# Mutating a nanobody against a GYD domain-containing protein

Target, a GYD domain-containing protein: MSTYIILSNLTDEGAKTLKHNPERIKEVNKEFEALGVKVLSQYAVLGPYDFVNIVEGPDNVQMARIAAELSSRGSVRVLTMAAIPIDEFIGSFQKKTDTAELVTSV

Starting nanobody, numbered sequentially rather than by an antibody scheme: AVQLQASGGGFVQPGGSLRLSCAASGFTVSSYTMGWFRQAPGKEREFVSYISSYEDSTRYADSVKGRFTISRDNSKNTVYLQMNSLRAEDTATYYCAKFKFFSFGYSVSDVDYWGQGTQVTVSS

Here is the predicted structure of the unmutated complex.
Amino acid sequence: MSTYIILSNLTDEGAKTLKHNPERIKEVNKEFEALGVKVLSQYAVLGPYDFVNIVEGPDNVQMARIAAELSSRGSVRVLTMAAIPIDEFIGSFQKKTDTAELVTSV
Amino acid sequence: AVQLQASGGGFVQPGGSLRLSCAASGFTVSSYTMGWFRQAPGKEREFVSYISSYEDSTRYADSVKGRFTISRDNSKNTVYLQMNSLRAEDTATYYCAKFKFFSFGYSVSDVDYWGQGTQVTVSS
């Protein structure tokens, strides 16, 4: 399971549909869960994107497939970013590489 | 394979009631938005109702609100449409539908699989 950030924009059709069915946002979150994607946090935002979703997903291949499925419906266009939790990134600088394995040959 | 088997249609007088059933196989109904559409002769297929996987939230076409109730029995993998106070304009072939994931609408283009229709005829 890895962390992803999904930025999305409503298409014209998506905006019309959402205006009449705003509860669909929560229903789509359950559909993500059925595919192994847990929505951790979700925001409607101002600026160049309409929504930000922070999710946990299985791996890059499955996330790419799910993003393609979501985009194929014509309601949103998405940009999916693999994300590294900041503490995990920071911790990678605090661990020393163990080089002892370089001296053996099997 | 996905199959949707609709039943329970029939002939009924105005003001009567019918309960439609849609038995599903090849998938778990509780994971999807499931619904009903209808098509009268010479008309386009139109949305009637759906029930979602999110807290069993429901949506109804304005023409059926307060008269029709959609429900689901997950143990039987079956969706129901209780139709009360039936009117002549409710006469149509009724179709069970499995909606596409990530579709935001409730039109025919948002449907993944259709069941076979069941005829409902309301006449005096």

Every structure and binding effect here is computed, not measured.

## Trial 1: S103D

The binder's S103, in CDR3, hydrogen-bonds through its backbone to target R24. Versus the incumbent (the best design so far, here the start), the S103D variant is predicted to be the weaker binder.

Aspartate keeps that bond and meets target R73, but binder T33 and Y50 lose their hydrogen bonds to target R24 and E27, respectively. A charge here may unsettle the neighboring polar contacts.

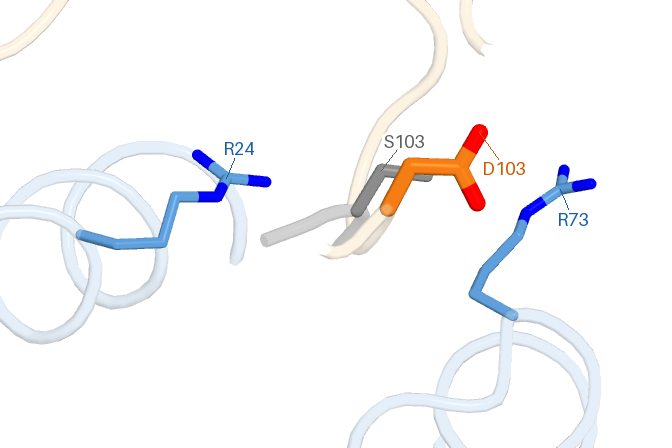
S103D beside target R24 and R73, with the old side chain gray, the new one orange and target residues blue. Only one of the repeated predictions is pictured each time, with dashes for its possible hydrogen bonds; only those that persist from model to model count as bonds in the text.

## Trial 2: S103R

The same serine, with its backbone bond to target R24, now becomes a long, positive arginine. Engineered into the incumbent, S103R loosens predicted binding.

The backbone bond survives, but binder T33 again loses its bond to R24. With both charges disfavored, the position probably suits something small and neutral.

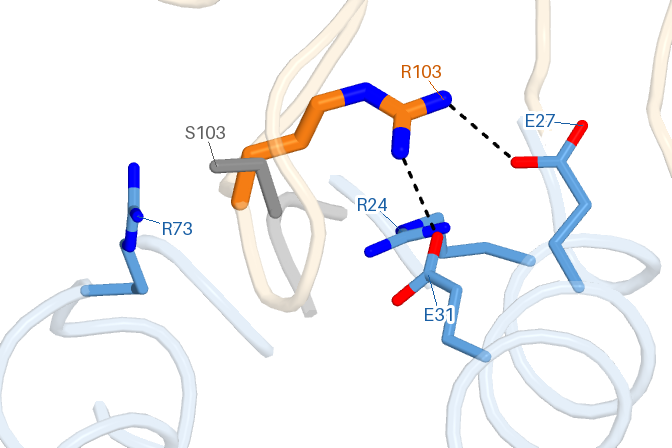
S103R with target R24, E27, E31 and R73.

## Trial 3: F101D

In CDR3, F101 lies against the target's helical E31, A34 and L35, and its backbone bonds to target R73. I'd call F101D a heavy loser for predicted binding.

The variant has no reliably modelled pose. Aspartate likely removes nonpolar cover from A34 and L35 while bringing a like charge toward E31.

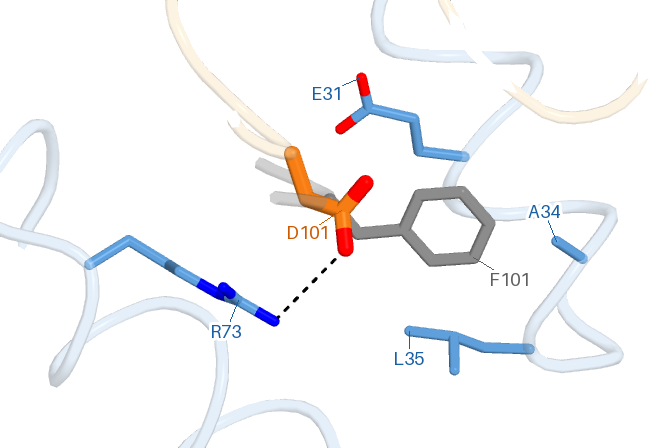
F101D with target E31, A34, L35 and R73.

## Trial 4: R59F

R59, in CDR2, hydrogen-bonds to the backbone of target H20 and to N21, a loop residue it also rests against. Introduce R59F and what you get is a steep decline in computed binding.

The binder's placement becomes uncertain. A rigid ring that cannot donate hydrogen bonds is plausibly a poor match for this polar spot.

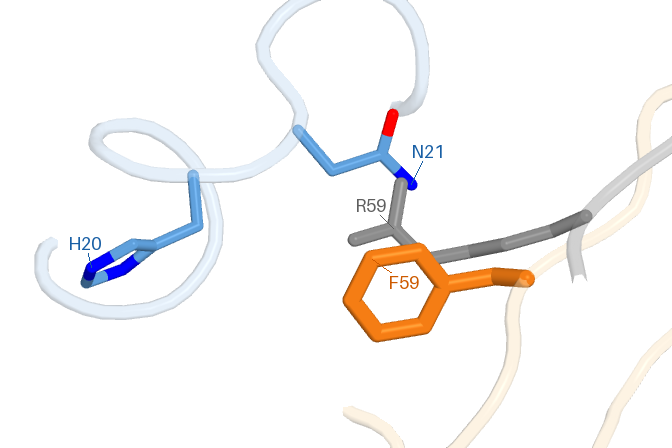
R59F near target H20 and N21.

## Trial 5: S53D

S53, also in CDR2, only grazes target E27 and K30. Following S53D, the nanobody is expected to bind more weakly.

No dependable structure shows why, though repulsion from the target's acidic E27 and E31 could outweigh any attraction to K30.

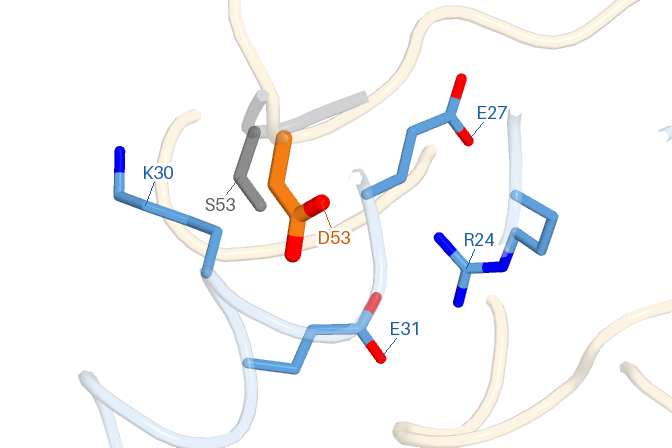
S53D with target R24, E27, K30 and E31.

## Trial 6: Y54F

CDR2's Y54 leans on the target's helical K26, E27 and K30, and phenylalanine removes only its hydroxyl. Versus the incumbent, Y54F is predicted to be a much weaker binder.

The new pose is unresolved, and the old contacts do not explain so large a loss, since Y54 has no modelled hydrogen bond to the target.

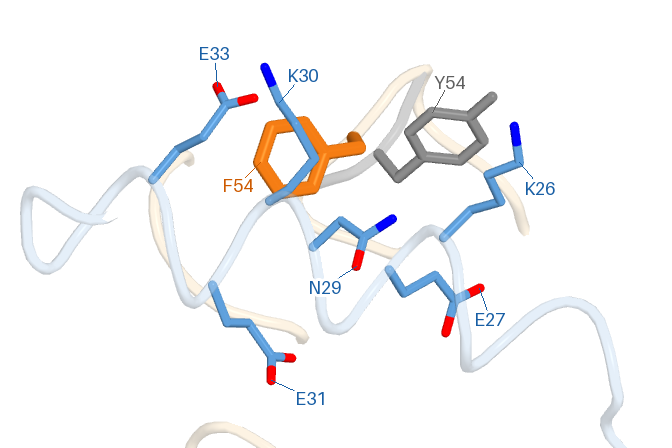
Y54F laid onto the earlier design's pose, near target K26, E27 and K30.

## Trial 7: K100W

K100, in CDR3, touches target R73, placing two positive charges close together. Engineered into the incumbent, K100W greatly loosens modelled binding.

No trustworthy pose emerges. Tryptophan removes the charge, but its double ring may be too bulky here. The starting design remains the incumbent.

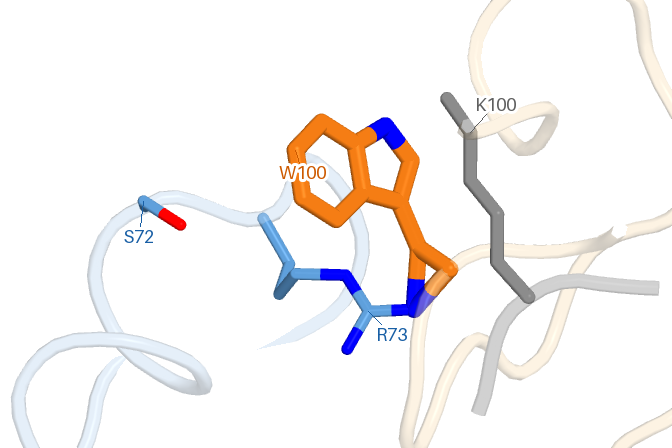
K100W beside target S72 and R73.

## Trial 8: F102L and S103A

CDR3's F102 sits in a largely hydrophobic patch of target V28, E31, F32, L35, I66, E69 and L70. Its backbone bonds to E31, and that of binder S103 to target R24. I'd call F102L with S103A a winner for predicted binding, and both are carried forward.

Both backbone bonds persist, and leucine contacts target E31, F32, L35 and L70. Binder T33 gains a hydrogen bond to E31, while binder F104 trades target T17 for I25. Smaller side chains may let the loop seat better, but this trial cannot divide the credit.

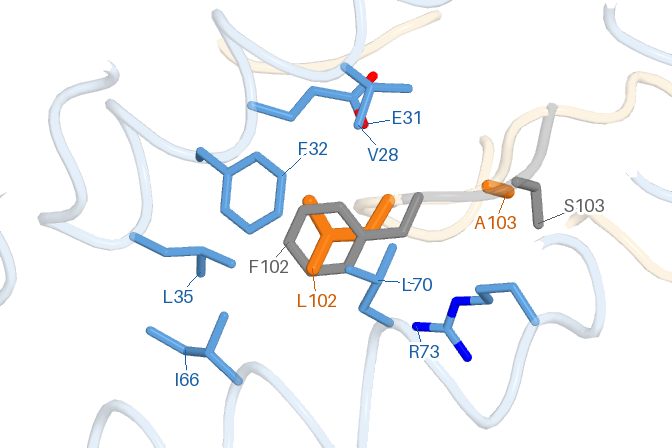
F102L and S103A with target V28, E31, F32, L35, I66, L70 and R73.

## Trial 9: S52D and F101Y

S52 in CDR2 rests against target E27, while binder F101 covers target E31, A34 and L35. Introduce S52D with F101Y and what you get is a sharp decline in predicted binding.

The complex cannot be modelled with confidence. Aspartate may repel E27, or the added hydroxyl may sit badly by A34 and L35. Either or both could be responsible.

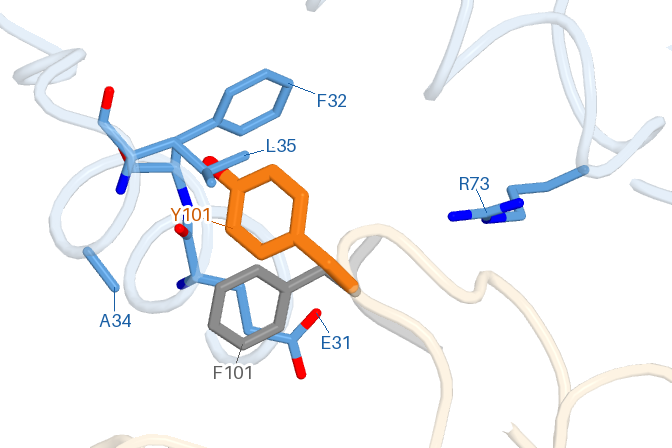
F101Y laid onto the earlier design's pose, with target E31, A34, L35 and R73.

## Trial 10: L102V

The binder's L102 reaches target E31, F32, L35 and L70. Following L102V, the nanobody is expected to bind far more weakly.

Its pose is uncertain. Valine is also hydrophobic, but it is shorter and branches next to the backbone, so it probably cannot reach far enough into the patch.

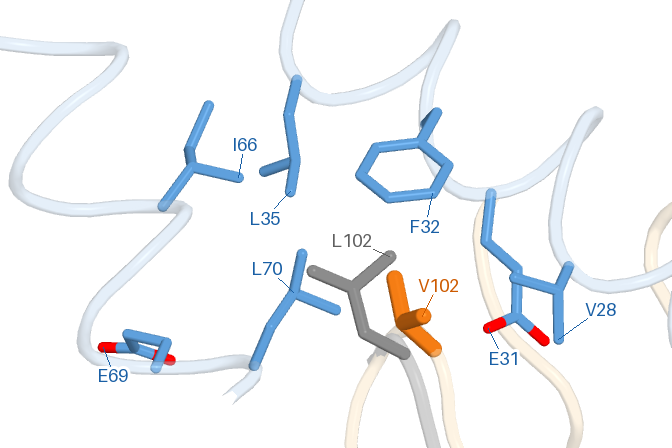
L102V among target V28, E31, F32, L35 and L70.

## Trial 11: R59A and Y106F

Binder R59 bonds to the backbone of target H20, and both it and CDR3's Y106 touch target N21. Versus the incumbent, the variant with R59A and Y106F is predicted to be the weaker binder.

Alanine scarcely reaches N21, and the new phenylalanine meets target T17 instead. Binder F104 leaves target V28 and picks up L10, G14 and T17. A looser hold on N21 may be the cost, though neither mutation is tested alone.

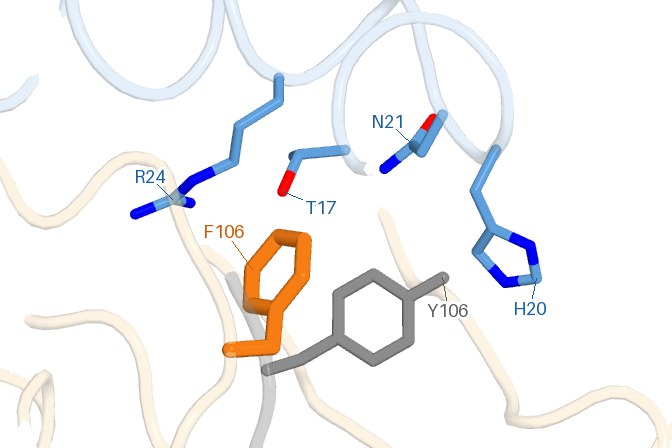
Y106F with target T17, H20, N21 and R24.

## Trial 12: F101L

Binder F101, lying across target E31, A34 and L35, becomes a smaller, nonaromatic hydrophobe. Engineered into the incumbent, F101L tightens predicted binding and is kept.

Leucine retains those contacts and the backbone bond to target R73, and binder L102 now reaches target V28. Less bulk at 101 may let its neighbor settle deeper.

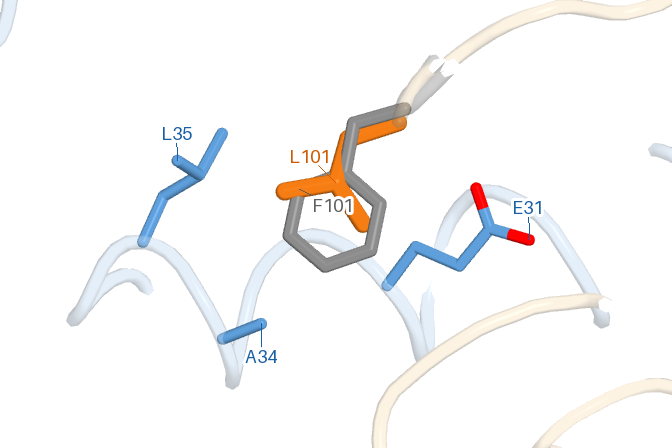
F101L against target E31, A34 and L35.

## Trial 13: T33P

T33, in CDR1, hydrogen-bonds to target R24 and E31 and also leans on R24. I'd call T33P a severe loser for computed binding.

No convincing pose is found. Proline has neither a hydroxyl nor a backbone NH, so it likely forfeits these bonds and may also distort the backbone.

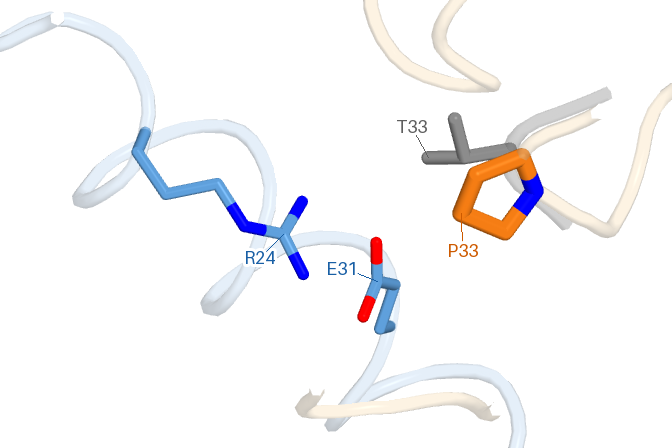
T33P beside target R24 and E31.

## Trial 14: R59K

Binder R59 hydrogen-bonds to target N21 and the H20 backbone, and lysine keeps its positive charge. Introduce R59K and what you get is an improvement in predicted binding, making this the new incumbent.

Lysine rests on N21 without either bond, and binder T33 sits less snugly against target R24. These contacts do not account for the gain.

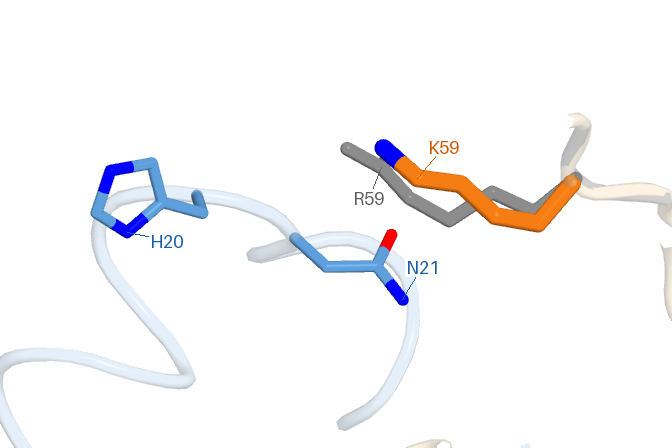
R59K near target H20 and N21.

## Trial 15: L101W

Binder L101 covers target E31, A34 and L35. Following L101W, the nanobody is predicted to bind more weakly.

Tryptophan keeps the same partners and the backbone bond to target R73, but binder L102 loses target V28. This mirrors F101L, suggesting again that a large ring at 101 holds its neighbor back.

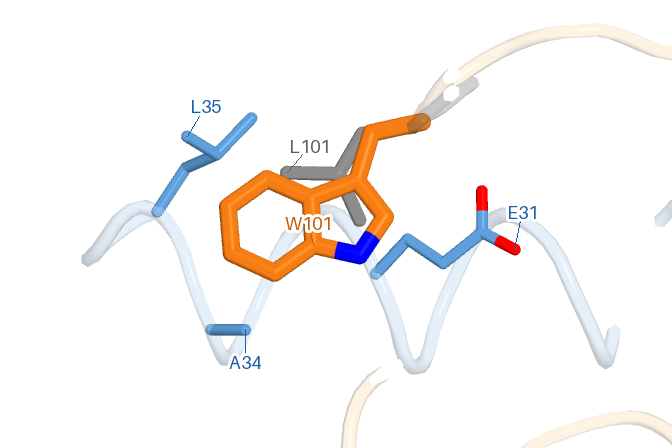
L101W against target E31, A34 and L35.

## Trial 16: K100L

Binder K100 still lies against target R73. Versus the incumbent, K100L is predicted to be about as good a binder, so lysine stays.

Leucine touches R73 too. Taken with K100W, this suggests that size matters more than charge here.

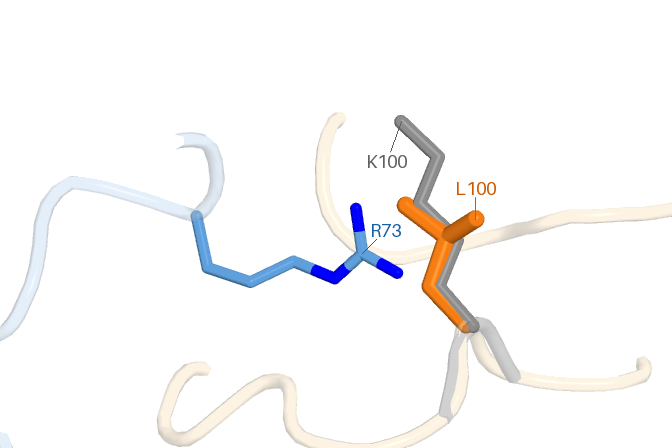
K100L beside target R73.

## Trial 17: K59Y and L102F

Binder K59 touches target N21, and binder L102 nestles among target V28, E31, F32, L35 and L70. Engineered into the incumbent, K59Y and L102F together greatly loosen predicted binding.

Both rings keep those contacts, and phenylalanine adds target I66. Among other shifts, binder F104 exchanges target R24 for L10. The contacts offer no clear cause, and neither mutation can be singled out, although R59F also argues against a ring at 59.

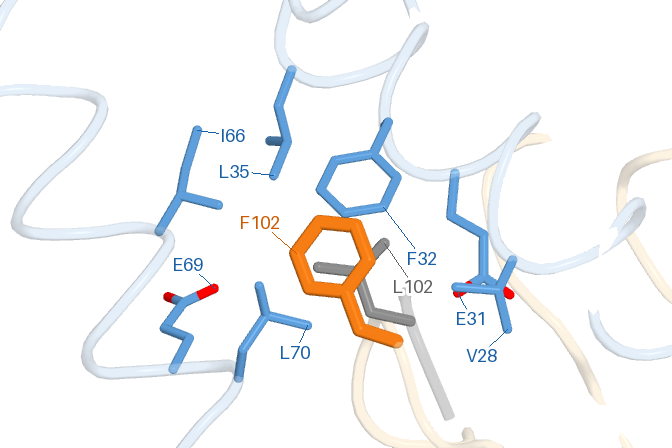
L102F among target V28, E31, F32, L35, I66 and L70.

## Trial 18: A103S

Binder A103 bonds through its backbone to target R24, and this mutation restores the starting serine. I'd call A103S roughly neutral for predicted binding, and alanine stays.

Serine keeps the bond and adds contact with target R73. The tie hints that F102L supplies the gain in trial 8, though the surrounding sequence now differs.

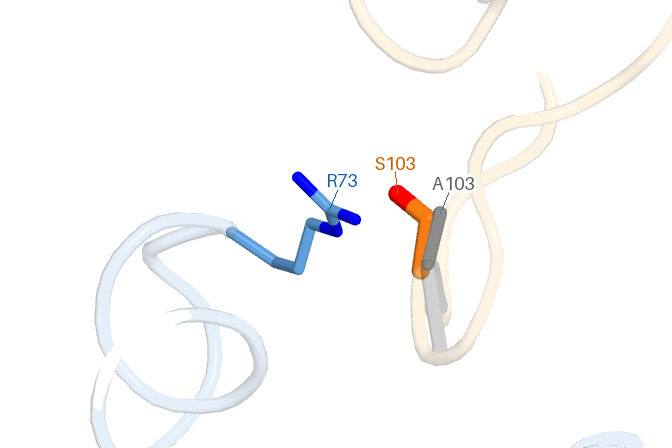
A103S beside target R73.

## The resulting design

The overall best carries R59K, F101L, F102L and S103A. It is predicted to bind far better than the start, with a confidently modelled interface.

Final sequence: AVQLQASGGGFVQPGGSLRLSCAASGFTVSSYTMGWFRQAPGKEREFVSYISSYEDSTKYADSVKGRFTISRDNSKNTVYLQMNSLRAEDTATYYCAKFKLLAFGYSVSDVDYWGQGTQVTVSS

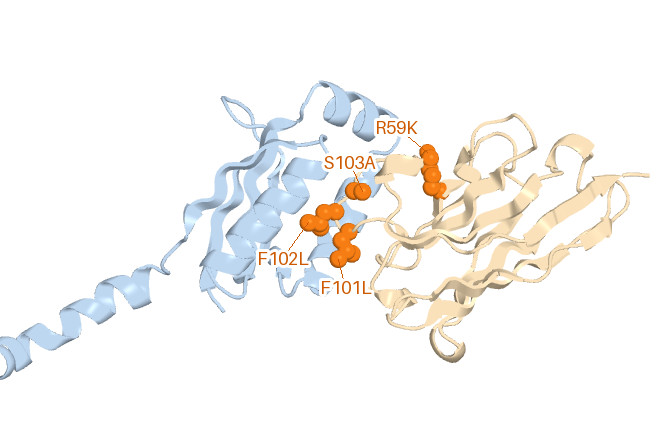
The final complex, with the target pale blue, the binder pale orange and side chains that differ from the start as orange spheres.

## What this target wants from a binder

The predictions favor a hydrophobic CDR3 sized to fit the target's helices. Leucine suits binder position 101, over target A34 and L35, and position 102, among target V28, F32, L35 and L70. Binder F104, never varied, extends that surface to target L18 and I25. Position 103 favors alanine or serine, while 100 accepts lysine or leucine.

Polar contacts border this core. Binder T33 bonds to target R24 and E31, and binder Y50 and S57, also never varied, bond to target E27. Tyrosine is preferred to phenylalanine at binder position 54, and flexible lysine fares best at 59, beside target N21.

The predictions disfavor aspartate at binder positions 53 and 101, either charge at 103, proline at 33, valine at 102, aromatic rings at 59 and tryptophan at 100 or 101.